The binder covered a surface of a SnoaL-like domain-containing protein made up of an exposed strand edge, a neighbouring loop, and a pocket lined with aromatic, aliphatic and polar side chains.

Target sequence: MDESHCRHLIEHYLQAYNRFDIDAMLAVLAHNVRFENHSGNQLTMVTEGIDAFGELARQSAPLFREREQRLLELTFKDDVALASIGWRGVFAQDIPDGPSAGTELALQGHSEFAFEDGRIVRIVDRS

Starting sequence of the 65-residue minibinder: MLKKVRAEIEDARDPETGKPVLVVTLYDENGNQVARLVAPKPEKSRHSAEFYERFFRWITNVAFR

Predicted complex (target, then binder):
């Protein structure tokens, strides 16, 4: 799959994410998609398969009344896309023992995307 | 090599509304800003820098997906 196709899949995912459209997010993922999150060089979250990914996404979305991932840079190496992401969100509700509703959060992160059969098959987030 | 982060907490004002806010900024070991949180005041619970450092790590598990 060429780089233009990979870019379109990523952009569709991010656009769906930004409008809270979980079904559209899942539509570009392979059934066996694997997700990993790494924070401070530690693996902190793994999902295997589209059902586990979808469950995470449906649990995450209600935390925010606004959210946005902006693609800041996208490069390709060895058939893997590396994205630099600016993330912004506003909490919809109080987090127990944490920030109150209306708190704005901004994060910087990096997401690696791998592809198989015209779909995203692996996502690795690092922050 | 483990990335070490440091949270700084300050009182400020929202530039659009003028209302007081709590600002927490997270820096990496090179001094680059890697995260920021802006909460309305009064914040329900004011937390230590160590709390915000753990909070920022936790939120990355769910924020991007």
């Amino acid at each position: 799959m060429d780089e233009s196709h990979c870019r379109h899949l990523i952009e569709h995912y991010l656009q769906a994410y930004n409008r809270f459209d979980i079904d559209a997010m899942l539509a570009v993922l392979a059934h066996n998609v694997r997700f990993e999150n790494h924070s401070g060089n530690q693996l902190t979250m793994v999902t295997e398969g589209i059902d586990a990914f979808g469950e995470l996404a449906r649990q995450s979305a209600p935390l925010f009344r606004e959210r946005e991932q902006r693609l800041l840079e996208l490069t390709f190496k060895d058939d893997v896309a590396l994205a630099s992401i600016g993330w912004r969100g506003v909490f919809a509700q109080d987090i127990p023992d944490g920030p109150s509703a209306g708190t704005e959060l901004a994060l910087q992160g990096h997401s690696e995307f791998a592809f198989e059969d015209g779909r995203i098959v692996r996502i690795v987030d690092r922050s | 090599m483990l990335k070490k982060v440091r949270a700084e907490i300050e009182d400020a004002r929202d530039p659009e509304t003028g209302k007081p806010v709590l600002v927490v900024t997270l820096y990496d070991e090179n001094g680059n800003q890697v995260a920021r949180l802006v909460a309305p005041k009064p914040e329900k619970s004011r937390h230590s820098a160590e709390f915000y450092e753990r909070f920022f790590r936790w939120i990355t598990n769910v924020a991007f997906r």

All structures and outcomes described here were predicted by a model, and none was measured. At the start, the binder's third strand paired with target E104, A106 and Q108, its helix lay against target F91, L105 and L107, and its tail, A63 to R65, reached into the pocket. Each candidate was made from the current lead, initially this starting design, and compared with it.

The first candidate, K3R in the N-terminal loop, left predicted affinity about the same. Lysine had only grazed target N41, and arginine, with the same charge, only grazed target G40 and S127. The mutation was not kept.

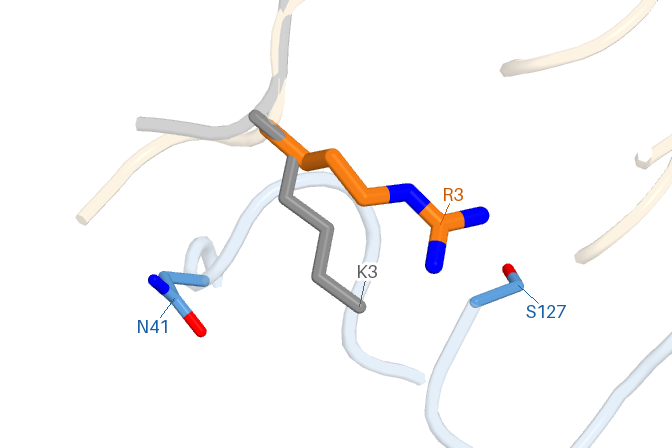
K3R near target N41 and S127, with the old side chain in gray, the new one in orange and target residues in blue. Each close-up shows one of several predicted models, with close polar atoms joined by dashes; the text follows the consensus of the predictions, so the two can differ.

A39H/N61Q/V62Y was predicted to impair binding. On the strand, histidine rested on target T103 as alanine had. In the helix, Y62 added packing against target M45 and L56, but Q61 lost asparagine's hydrogen bonds to target N37 and T44. Glutamine's extra methylene may have misplaced the amide, although its effect was not isolated.

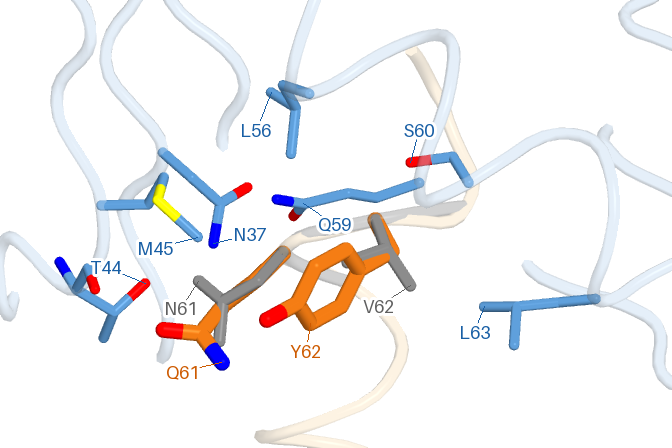
N61Q and V62Y among target N37, T44, M45 and L56.

With R36Y, on the third strand, the modelled interaction got stronger. The backbone hydrogen bond to target A106 remained, and tyrosine also packed against that residue, while binder A35 gained contact with target L107. A flat ring covering a small side chain plausibly reinforced the strand pairing. This candidate became the current lead.

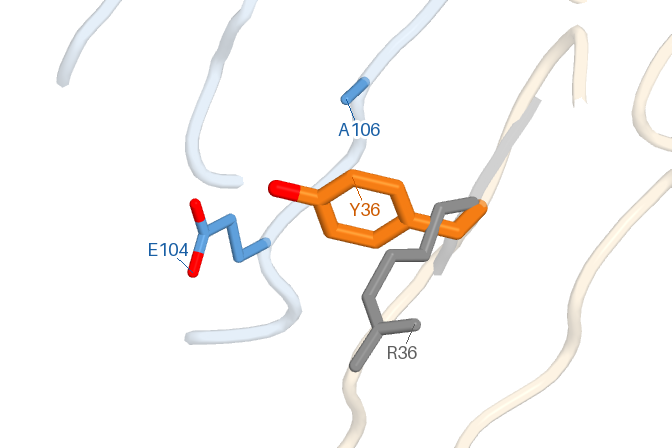
R36Y beside target E104 and A106.

Predicted affinity was much lower for F51N/N61Y/F64M. In the helix, N51 gave up phenylalanine's packing on target G98, and Y61 lost the hydrogen bonds to target N37 and T44. In the tail, M64 retained most pocket contacts but no longer reached target L107. Any of these losses could have contributed.

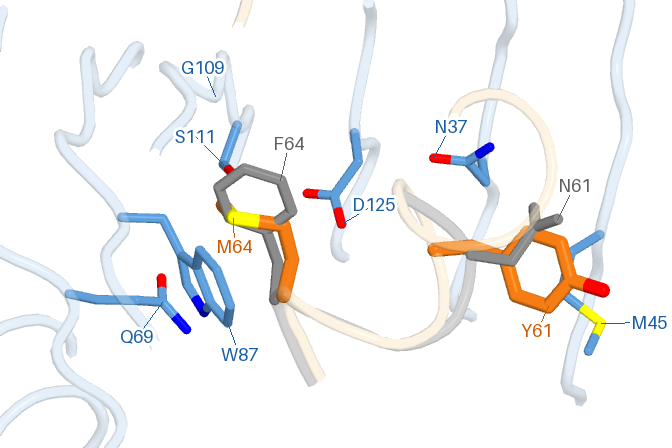
F64M and N61Y with target N37, M45, Q69 and W87.

A35N/V62T/F64I made the modelled interaction much weaker. N35 still touched target L107 from the strand, but T62 lost the backbone hydrogen bond to target S60. Where binder F64 had packed against target Q69, I85, W87, L107 and G109, isoleucine packed only against W87. Threonine and isoleucine both branch close to the backbone, which may have fitted this stretch poorly.

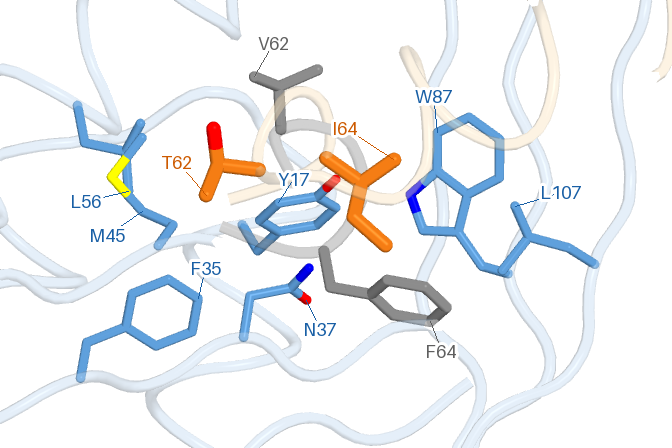
F64I and V62T with target Y17, M45, L56 and W87.

F56M/T60H/F64H was predicted to be very harmful. Methionine loosened the helix's hold on target L105 and L107, and H60 bonded to target S127, whereas threonine had bonded to target N37. H64 lost phenylalanine's pocket contacts and lay against target D125, suggesting that a smaller, polar ring was a poor substitute there.

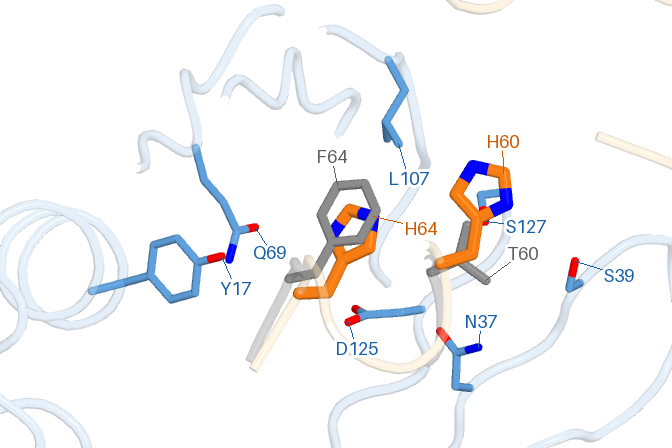
F64H and T60H with target N37, Q69, L107, D125 and S127.

For V34I/K41D/F64L, predicted affinity was higher, and the candidate became the current lead. In the loop after the strand, K41 had made no lasting contact, whereas the D41 backbone bonded to target S100. Binder S45 also bonded to that serine, and binder K44 formed a salt bridge with target D94. These gains may have outweighed two losses: I34 dropped the backbone pairing with target Q108, and L64 packed only against target Q69 and W87.

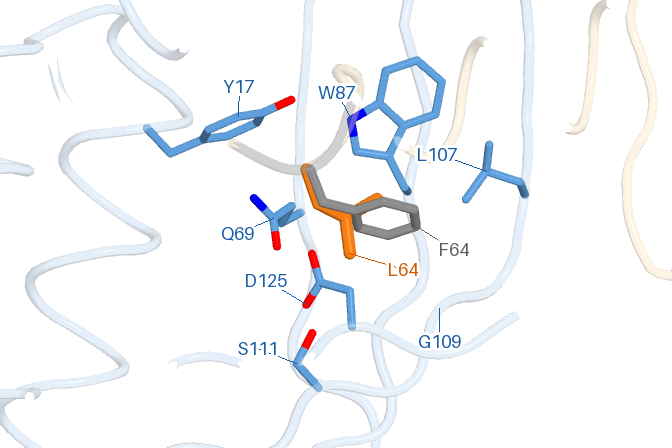
F64L with target Q69, W87, L107 and G109.

A39L/I59M/A63S was predicted to be roughly neutral and was not kept. L39 reached target P99 as well as T103, while M59 in the helix held target F91 but released L105. In the tail, S63 touched target F35 and lacked alanine's backbone hydrogen bonds to target Y17 and W87. New bonds from the binder's N-terminus may have compensated.

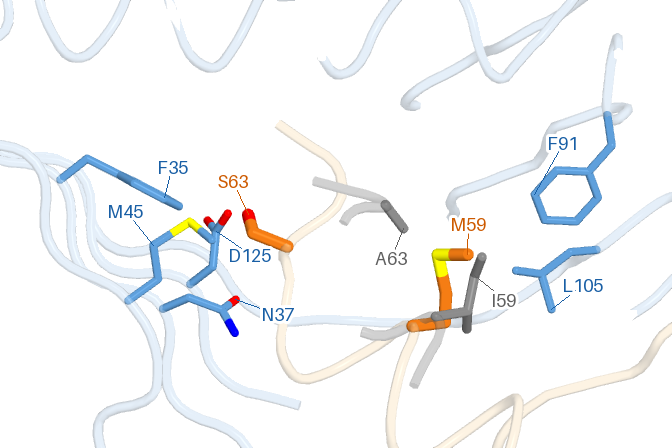
A63S and I59M with target F35, F91 and L105, the old binder overlaid on the new pose.

K3R/F51T/L64F was predicted to improve binding. R3 exchanged packing on target G40 for contact with target S127 and a backbone hydrogen bond to target S39. T51 touched target D97 instead of G98. Restoring F64 recovered contact with target I85, L107 and G109, so fuller occupation of the pocket is a plausible, though unisolated, explanation. All three mutations passed into the current lead.

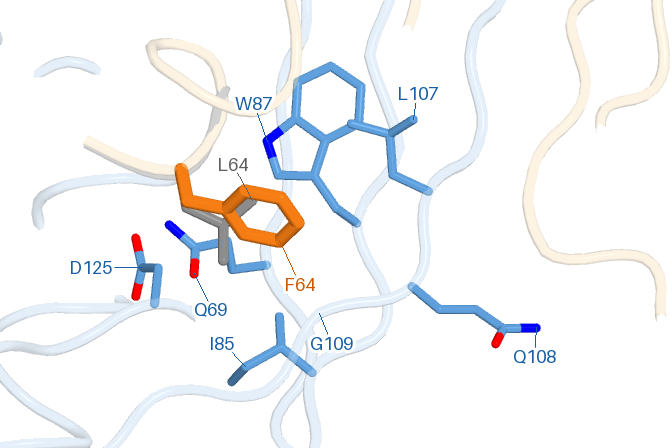
L64F with target Q69, I85, W87, L107 and G109.

The modelled interaction got weaker with L37E/A39E/D41E. On the strand, E37 kept leucine's contact with target L105 but lost target P99 and T103. E39 gained hydrogen bonds to target S100 and T103, while position 41 stayed peripheral. Placing a carboxylate on a largely nonpolar patch may have cost more than the new bonds returned.

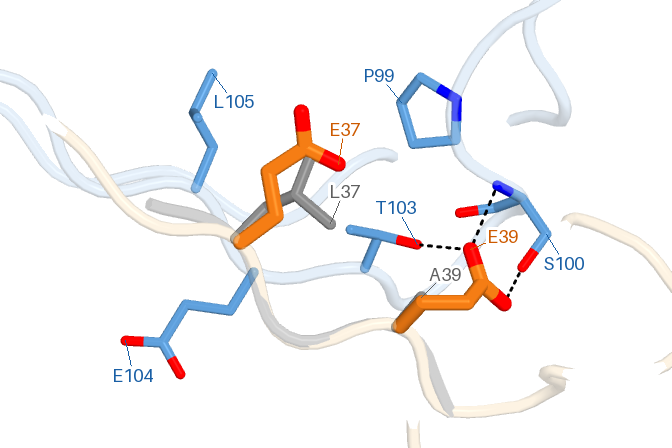
L37E and A39E with target P99, S100, T103 and L105.

I34T/P40Q/I59Y lowered predicted affinity. T34 regained backbone pairing with target Q108, and Y59 extended isoleucine's contacts to target F64, W87 and L107. However, Q40 lost proline's close fit against target G102 and T103, and binder F56 left target L105. A more flexible loop or a crowded helix face could explain why the added contacts did not suffice.

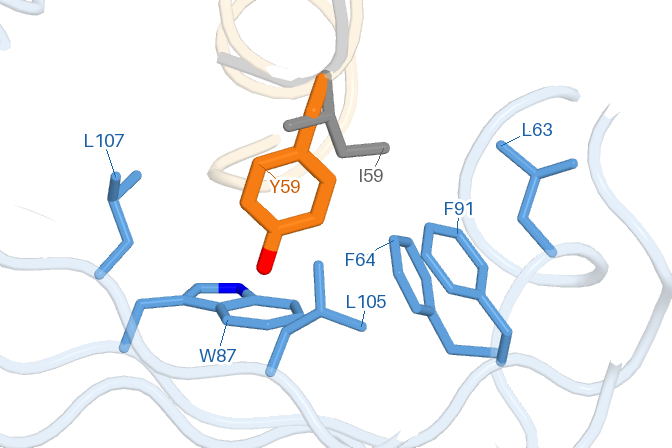
I59Y with target F64, W87, F91, L105 and L107.

The reversion Y36R was predicted to be harmless, with little change either way. Arginine preserved the backbone bond to target A106 but lost the ring's packing there. Tyrosine's earlier advantage therefore seemed to depend on the surrounding sequence, for reasons the contacts did not reveal. The current lead retained Y36.

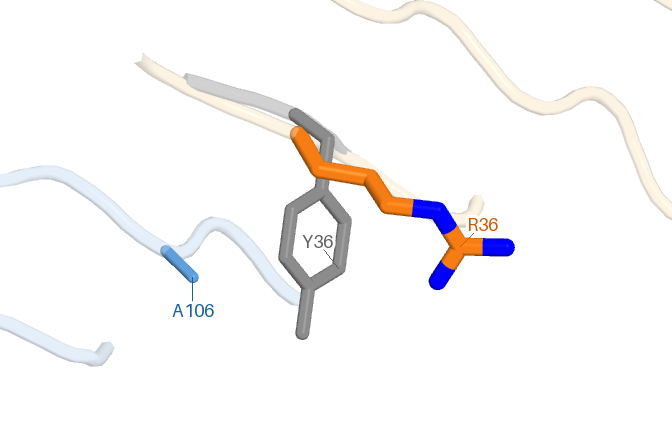
Y36R beside target A106.

V38Y/S45L/Y52Q was predicted to impair binding severely. Y38 maintained the strand's backbone bond to target E104. In the loop, L45 replaced serine's hydrogen bonds to target S100 with packing against target G98 and P99, and in the helix, Q52 lost tyrosine's contact with target G98. A poorer grip on this target loop may have been responsible, though binder R3 and A35 also lost contacts.

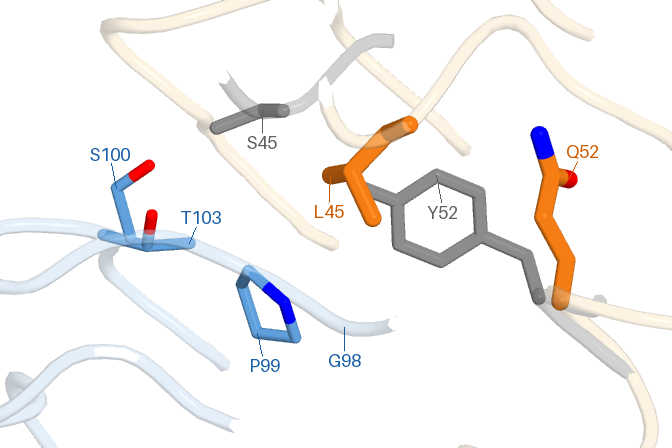
S45L and Y52Q with target G98, P99, S100 and T103.

With S45D, the modelled interaction was essentially unchanged. Aspartate preserved the hydrogen bonding to target S100 and added packing on target P99 and S100, consistent with a small polar side chain suiting this position. Serine stayed in the current lead.

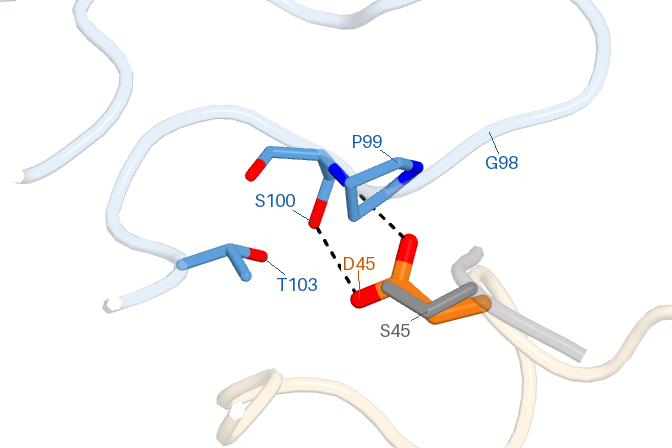
S45D with target G98, P99, S100 and T103.

M1V/A35L/L37Y gave much lower predicted affinity. V1 lost the N-terminal backbone bond to target N41. L35 reached target L105 in addition to L107, and Y37 touched the same residues as leucine, but between them binder Y36 lost its backbone bond to target A106. The added bulk may have pried the paired strands apart.

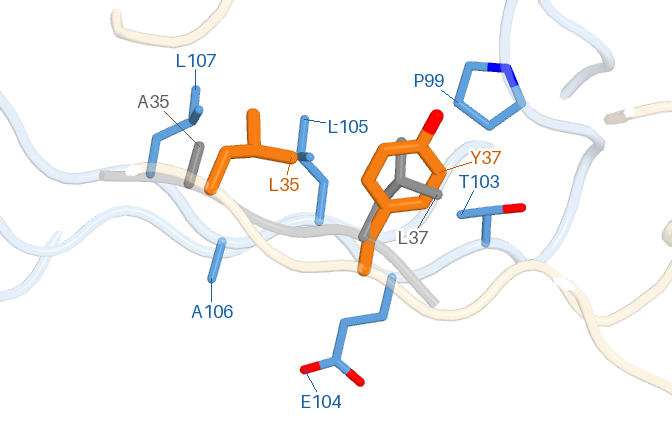
L37Y and A35L with target P99, T103, L105, A106 and L107.

L37F made little difference to predicted affinity and was not kept. Phenylalanine maintained contact with target P99, T103 and L105 and added target F91, while binder F55 and F56 both left target L105. An aromatic ring could thus fit here, but appeared merely to redistribute the packing.

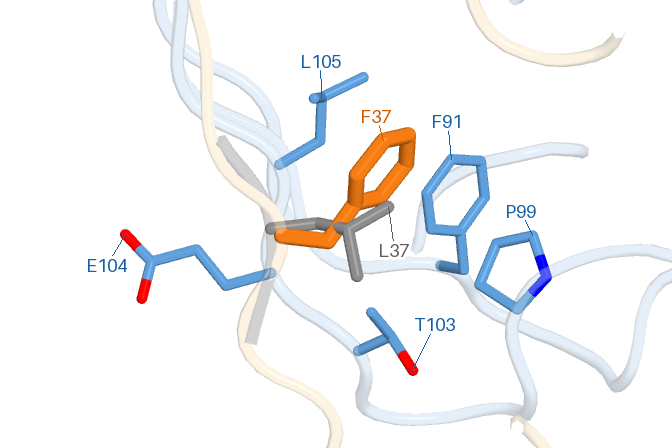
L37F with target F91, P99, T103 and L105.

The best design overall was the lead produced by K3R/F51T/L64F. It differed from the start by K3R/V34I/R36Y/K41D/F51T, with much higher predicted affinity and a confidently modelled interface.

Final sequence: MLRKVRAEIEDARDPETGKPVLVVTLYDENGNQIAYLVAPDPEKSRHSAETYERFFRWITNVAFR

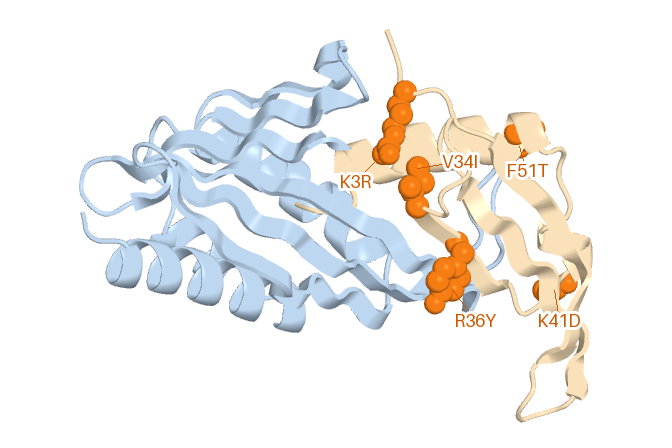
The whole final complex, with the target in pale blue, the binder in pale orange and side chains that differ from the start as orange spheres.

Against this target, the predictions favored a binder that paired with the exposed strand and filled the pocket. In the tail, F64 gave the broadest packing of the residues tried at that position, beside an R65 that was never varied and formed a salt bridge with target D125. Leucine was tolerated at 64, whereas methionine, isoleucine and histidine appeared only in combinations with much lower predicted affinity. On the helix, the favored pattern was hydrophobic F55, F56 and I59 over target F91, L105 and L107, with the short amide of N61 bonding to target N37 and T44.

Along the binder's strand, the predictions favored intact backbone bonds from positions 36 and 38, with tyrosine at 36 helpful in one background, and leucine or phenylalanine at 37. In the following loop, they favored P40 and a small hydrogen-bonding residue, serine or aspartate, at 45 facing target S100. More tentatively, because these mutations came in groups, they argued against charge at 37, added bulk at both 35 and 37, tyrosine at 59, and larger side chains that sacrificed the hydrogen bonds at 45 or 61.